The target is the bacterial cysteine desulfuration protein SufE: MQTLEEKKTELTAKLKQIPNKDERLKFIIEQGKAMPPMADKFKIDQFLVKGCISKAWLFPQLKDGRILFHADSEAMIVKGIIAILLQVYSEATPEEVLQEDGSFLADVGVTEHLSMNRRNGLANVLKMIQAYATAFKAQS

The starting antibody Fv, numbered sequentially along each chain, is: VH: QVQLQESGPGLVKPSETLSLTCTVSGFSDPKPLRHWVRQAPGKGLEWLGVILVNGVTVYNTPFTSRLTISVDTSKNQFSLKLSSVTAADTAVYYCARLGEGFRWHWGQGTLVTVSS VL: EIVLTQSPDFQSVTPKEKVTITCRASQSVSSHLHWYQQKPDQSPKLLIKHASTLLSGIPSRFSGSGSGTDFTLTINSLEAEDAATYYCQQSNPLLLTFGQGTKLEIK

The predicted pose of the binder on its target:
């Protein structure tokens, strides 16, 4: 089982090898397409990411001391960004999640593909990830 | 010693908003989970929802359209608003706080009656 | 939503006897199952966390077991003060649910 830091390092290396903005956008879209669709029964208001112009859902489960995150979105670029986030954050311990602020996305140029409003939506996704990790840590 | 006390009107008219405040006193864990639970007379416990340290809320499914939970950290309080109430919302309402180490603290409960 | 079903709903018990209460979850909750005691006109009191961990200050006659979907609360040698309603509660998903309760009376 890879740690969050190991997954982040691998993903960061992949993204840095992408030669230009257009190819990076294609990579992001392909990540969203590869992410399994969320079952419709979980696309409910309590899992809705607040403050997003495009609808997005984030649902966590605690399994074997690690958080499994599920997500979906009606906008493909948003789904792609979340898919990239979940490759790092999903199947990590609450402690690992709480130590990662998500700043690596800007470092690898992913946030360049987001409007101002969608950057606010990304901040809310990260806020939800942090809040869920805090809750699962308290429940341990 | 952490202590929780519910406060608010004990009688609410149908179609109006039920509003309660939980005041927390004593030593406070910096990252608590703040819950509301209710119990209709003679019935079991029903979880309503939780608000997390970042203001993220999770509500029980039947209440997602009517329930608002909020926090005022400056007053060490968290609150419940339940809109469009009916007689079915008559219950004892408890606030509860889950801190580190899986430590629960419960309020005493307050009865809210929904009646004309 | 995870439904918790307790058995029995109600039991009248003689002091000193062993009491067993079961809780069955509609899907696995791993070990994230907790037991509460509630006496009339009182708030719930946590007895057992994470299926089997007895909280400090709770008498050793209380014990819990199980994982996954099937859980048991046991009271060895029931005392008169144990007359109460008992609830199981799950927290595996962040959405919490309670069982319907088991009321114990003393004969």
């Amino acid at each position: 089982m890879q740690t969050l830091e190991e997954k982040k390092t691998e993903l960061t290396a992949k993204l840095k090898q992408i030669p230009n903005k257009d190819e990076r956008l294609k990579f992001i879209i392909e990540q969203g397409k590869a992410m399994p669709p969320m079952a419709d029964k979980f696309k409910i208001d309590q899992f809705l990411v607040k403050g997003c112009i495009s609808k997005a859902w984030l649902f966590p489960q605690l399994k074997d001391g690690r958080i499994l995150f599920h997500a979906d979105s009606e906008a493909m670029i948003v789904k792609g960004i979340i898919a990239i986030l979940l490759q790092v954050y999903s199947e990590a311990t609450p402690e690992e999640v709480l130590q990662e602020d998500g700043s690596f996305l800007a470092d690898v140029g992913v946030t360049e593909h987001l409007s101002m409003n969608r950057r606010n939506g990304l901040a809310n996704v990260l806020k939800m990830i942090q809040a869920y990790a805090t809750a699962f840590k308290a429940q341990s | 010693q952490v202590q929780l006390q519910e406060s608010g009107p004990g009688l609410v008219k149908p179609s109006e908003t039920l509003s309660l405040t939980c005041t927390v006193s004593g030593f406070s864990d910096p990252k608590p989970l703040r819950h509301w639970v209710r119990q209709a007379p003679g019935k079991g416990l029903e979880w309503l929802g939780v608000i997390l340290v970042n203001g993220v809320t999770v509500y029980n499914t039947p209440f997602t359209s009517r329930l608002t939970i909020s926090v005022d950290t400056s007053k060490n309080q968290f609150s419940l608003k339940l809109s469009s109430v009916t007689a079915a919302d008559t219950a004892v309402y408890y606030c509860a706080r889950l801190g580190e180490g899986f430590r629960w603290h419960w309020g005493q409960g307050t009865l809210v009656t929904v009646s004309s | 939503e995870i439904v918790l079903t307790q058995s029995p709903d109600f039991q009248s018990v003689t002091p000193k006897e062993k009491v067993t209460i079961t809780c069955r979850a509609s899907q696995s909750v791993s070990s994230h199952l907790h037991w509460y005691q509630q006496k009339p006109d009182q708030s719930p009191k946590l007895l057992i966390k994470h299926a089997s961990t007895l909280l400090s200050g709770i008498p050793s006659r209380f014990s819990g077991s199980g994982s996954g979907t099937d859980f048991t609360l046991t009271i060895n040698s029931l005392e008169a003060e144990d007359a109460a309603t008992y609830y199981c509660q799950q927290s595996n998903p962040l959405l919490l649910t309670f069982g319907q309760g088991t009321k114990l009376e003393i004969k």

All structures and binding outcomes here are computed predictions, and none has been tested by experiment.

The first variant carries the swap VH L33M and is expected to be a weaker binder than the starting design. In CDR-H1, VH Leu33 rests against Ala135 and Ala138 on a SufE helix, whereas the methionine variant cannot be placed reliably on the target. A compact, branched side chain may suit these small alanines better than a longer, more flexible one. The starting design remains the incumbent, the best design so far and the base for the next swap.

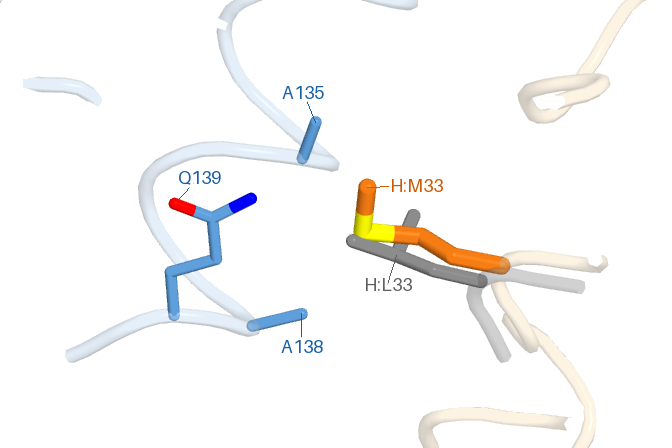
VH L33M is shown beside SufE Ala135, Ala138 and Gln139, with the old side chain in gray, the new one in orange and target residues in blue. Only one of the repeated predictions is pictured each time, with dashes for its possible hydrogen bonds; some don't hold up in repeat predictions, and the text doesn't count them.

With VH Y59T, in CDR-H2, a weaker binder is also expected. VH Tyr59 only grazes SufE Gln46, and the threonine variant has no dependable modelled position. So light a contact hardly explains the loss, although the aromatic ring may help support its own loop. The incumbent keeps tyrosine.

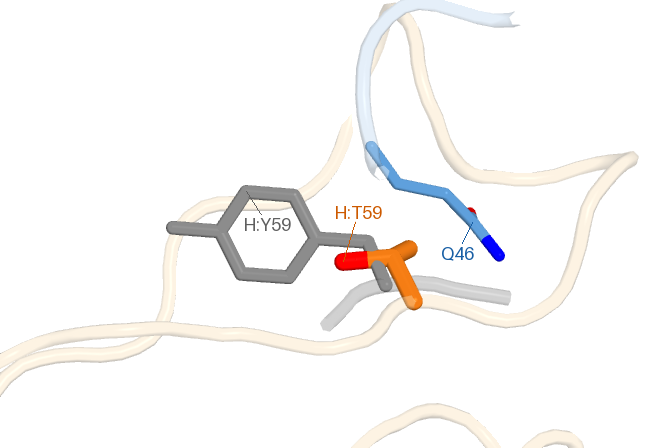
VH Y59T is shown with SufE Gln46.

The neighboring swap, VH V58L, is expected to give a much stronger binder. VH Val58 just reaches SufE Tyr132, while leucine, longer by one carbon, lies against both Tyr132 and Gln46. Contacts also appear elsewhere: the backbone of VH Tyr59 hydrogen-bonds to SufE Gln46, the backbone of VL Ser91 does the same with SufE Gln139, and VL Asn92 meets SufE Leu62. The added nonpolar reach plausibly fills a gap beside the target's aromatic ring and helps both antibody chains settle. This variant becomes the incumbent.

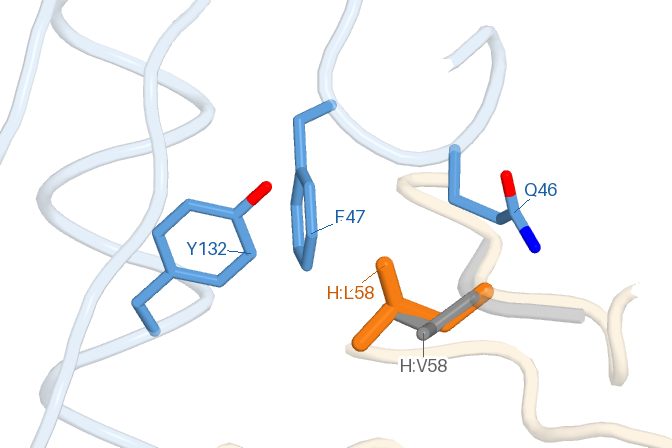
VH V58L is shown with SufE Gln46, Phe47 and Tyr132.

In CDR-L3, VL L94Y yields what is expected to be a much weaker binder than the incumbent. VL Leu94 sits against a largely hydrophobic helical patch formed by SufE Tyr132, Ala135 and Phe136. With tyrosine, no trustworthy arrangement of the complex emerges. The patch probably lacks room for the rigid ring, or a partner for its hydroxyl, and leucine stays.

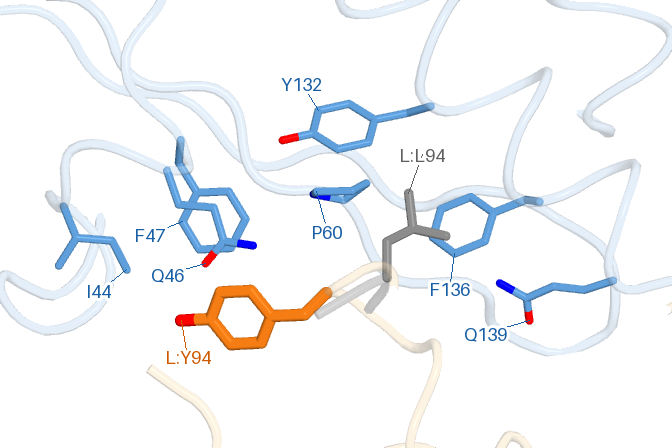
VL L94Y is shown among SufE residues including Gln46, Phe47, Tyr132 and Phe136.

The VH G55D variant is expected to be a stronger binder. Neither glycine nor aspartate holds a steady contact with the target from this CDR-H2 position, but the adjacent VH Asn54 gains a hydrogen bond to the backbone of SufE Lys127. The benefit therefore looks indirect: replacing a flexible glycine may steady the loop in a shape that presents its neighbor well. The swap joins VH V58L in the incumbent.

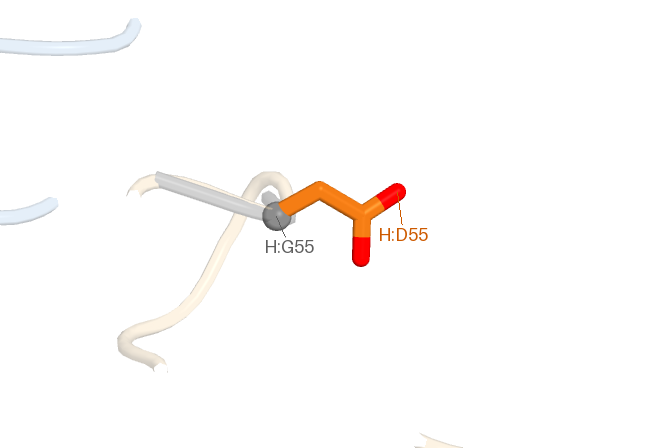
VH G55D is shown with no SufE residue near enough to draw.

Predicted binding is essentially unchanged by VH G99A, in CDR-H3. Glycine and alanine both just brush SufE Ala138, so the extra methyl group seems to be accommodated without adding useful packing. The swap is not carried forward.

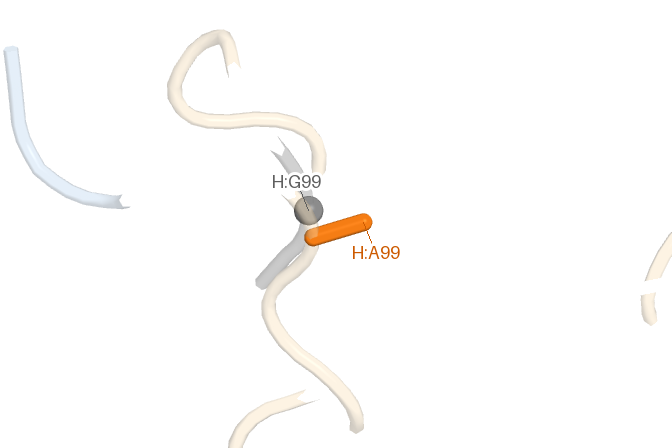
VH G99A appears alone, as no SufE residue lies within drawing range.

A stronger binder is expected from VL P93S. In CDR-L3, VL Pro93 leans on SufE Phe59, whereas serine only skims SufE Phe136 and Gln139. Elsewhere, VH Val56 gains packing against SufE Tyr132, as does VL Ser91 against SufE Gln139. In exchange, VH Thr64 loses its contact with SufE Gln46, and VL Asn92 gives up both its packing against SufE Leu62 and its hydrogen bond to that residue's backbone. These mixed changes do not clearly account for the gain, though removing proline's constraint may let the loop sit better against the target helix. The variant becomes the incumbent, retaining both earlier VH swaps.

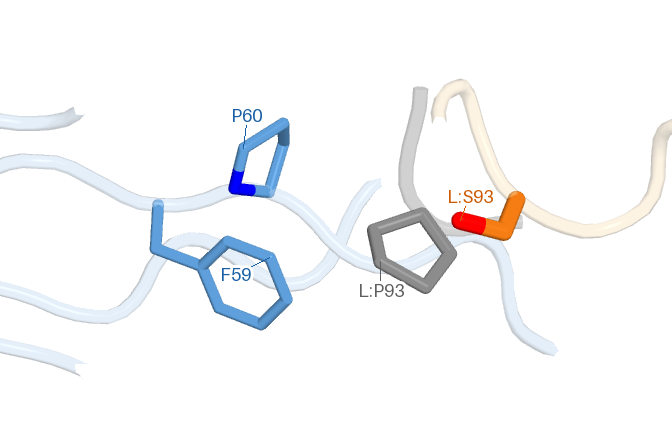
VL P93S is shown with SufE Phe59 and Pro60.

The VL N92L variant is expected to bind about as well as the incumbent. VL Asn92 now makes only glancing contact with SufE Leu62 and Phe136, and leucine settles more fully against Leu62. Pairing two leucines is chemically reasonable, but this contact apparently adds little overall, and asparagine is retained.

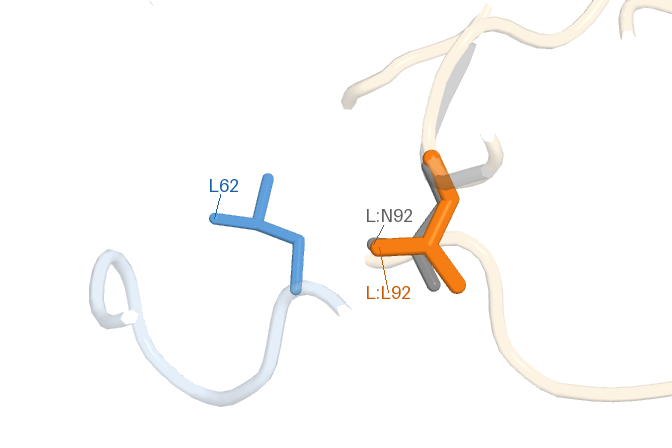
VL N92L is shown with SufE Leu62.

Back in CDR-H2, VH D55W leaves expected binding about the same. In the incumbent, VH Asp55 comes just within reach of SufE Lys50, while tryptophan finds no lasting partner. Since the negative charge can go without evident cost, attraction to that lysine is unlikely to matter much. The incumbent stands.

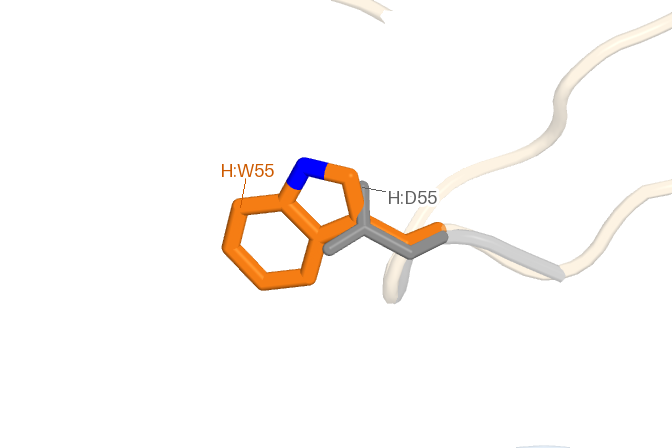
VH D55W is shown without target residues, none being close enough to draw.

For VL N92D, the prediction is neither a stronger nor a weaker binder. Aspartate is close to asparagine in shape and keeps the same faint contacts with SufE Leu62 and Phe136. Tolerance of a charge as well as a leucine suggests that this position is not tightly buried. The swap is not kept.

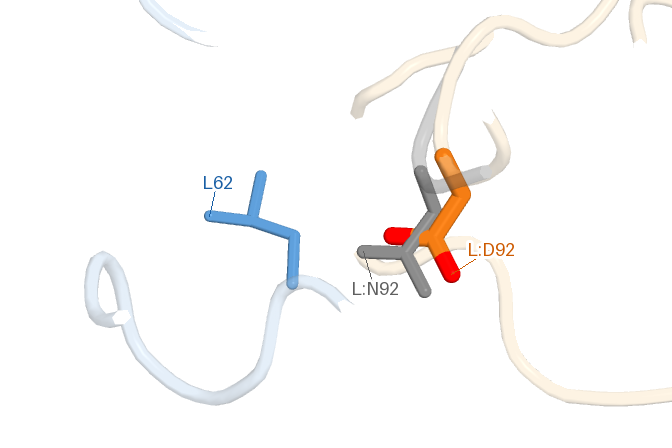
VL N92D is shown beside SufE Leu62.

VH D55L is expected to give a binder on a par with the incumbent. The marginal contact of VH Asp55 with SufE Lys50 disappears, and leucine forms no steady contact of its own. VH Val56 also loses its packing against SufE Tyr132, apparently at little cost. Aspartate remains in place.

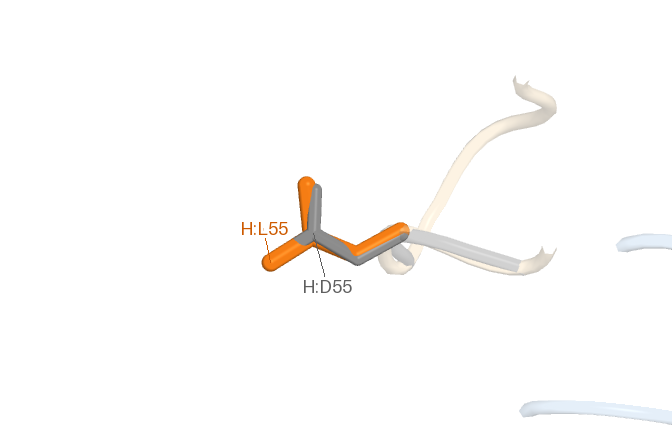
VH D55L is shown with no SufE residue in drawing range.

The CDR-H3 swap VH G101L makes no appreciable difference to predicted binding. VH Gly101 lightly touches SufE Ala138, and leucine has no persistent contact with the target. The larger side chain may point away from the interface, where its hydrophobic surface would contribute little. The incumbent keeps glycine.

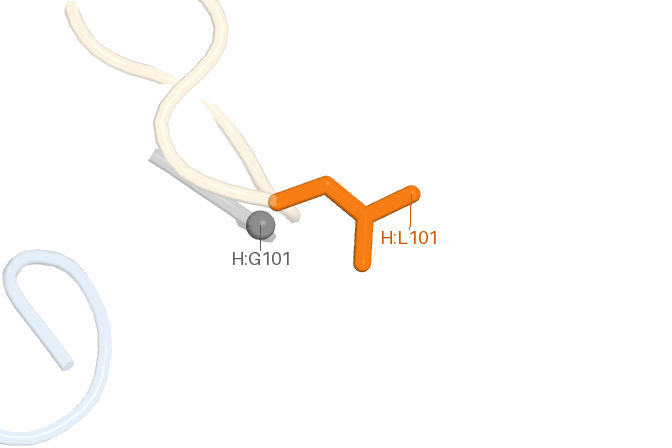
VH G101L appears without SufE residues, which are too distant to draw.

With VH D55N, expected binding again matches the incumbent's. Asparagine lacks aspartate's slight contact with SufE Lys50 and gains no steady replacement. Aspartate, tryptophan, leucine and asparagine thus fare alike, which fits the inference that the earlier gain comes from replacing glycine rather than from a particular side chain. The incumbent is unchanged.

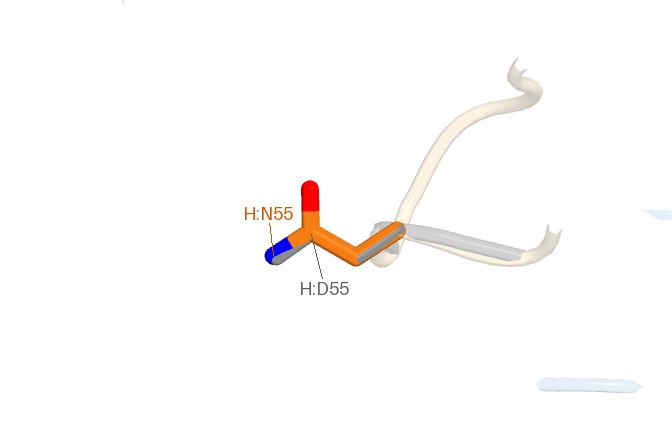
VH D55N is shown alone, with no SufE residue close enough to include.

The VL S91Y variant is expected to be a weaker binder. At this CDR-L3 position, serine and tyrosine both lie against SufE Gln139 and hydrogen-bond to it through their backbone. The variant even adds packing of VH Leu98 against SufE Ala138 and Gln139, so the contacts do not explain the loss. The bulky ring might strain the surrounding loops, and serine is kept.

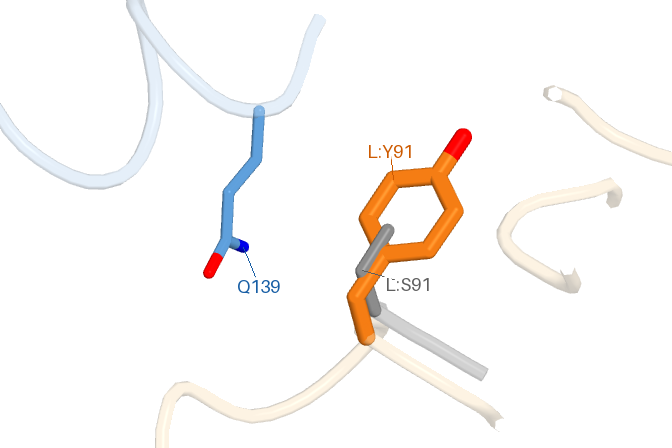
VL S91Y is shown with SufE Gln139.

The best design overall combines VH G55D, VH V58L and VL P93S. It has a confidently modelled interface and is expected to be a much stronger binder than the starting design. Its sequence is: VH: QVQLQESGPGLVKPSETLSLTCTVSGFSDPKPLRHWVRQAPGKGLEWLGVILVNDVTLYNTPFTSRLTISVDTSKNQFSLKLSSVTAADTAVYYCARLGEGFRWHWGQGTLVTVSS VL: EIVLTQSPDFQSVTPKEKVTITCRASQSVSSHLHWYQQKPDQSPKLLIKHASTLLSGIPSRFSGSGSGTDFTLTINSLEAEDAATYYCQQSNSLLLTFGQGTKLEIK

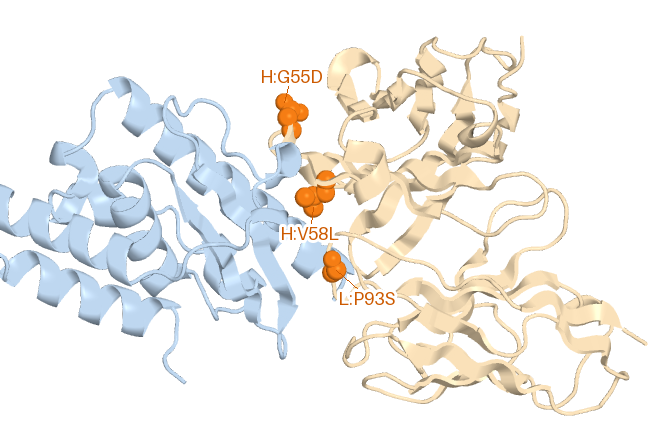
The whole final complex is shown with SufE in pale blue, the Fv in pale orange and the side chains that differ from the start as orange spheres.

The predictions favor a binder that covers the SufE helix running from Lys127 to Gln139 with medium-sized aliphatic side chains. VH Leu33 covers SufE Ala135 and Ala138, while VH Leu52, Val53 and Val56 together cover SufE Met128, Ala131, Tyr132, Thr134 and Ala135. VH Leu58 reaches SufE Phe47 and Tyr132 in the final model, and VL Leu94 meets SufE Tyr132, Ala135 and Phe136. Where these positions are varied, leucine is preferred: over methionine at VH 33, and by a wide margin over valine at VH 58 and tyrosine at VL 94.

Polar contacts surround this core. VH Asn54 hydrogen-bonds to SufE Gln130 and the Lys127 backbone, and VH Glu100 forms a salt bridge with SufE Lys137, although no swap tests either residue. The backbones of VH Tyr59 and VL Ser91 engage SufE Gln46 and Gln139, respectively.

In the supporting loops, the predictions favor any of the tested alternatives to glycine at VH 55, and serine over proline at VL 93. They show no benefit from the swaps tried at VH 99, VH 101 or VL 92. They argue against shrinking VH Tyr59 to threonine, and against placing a bulky tyrosine at VL 91 or, above all, at VL 94.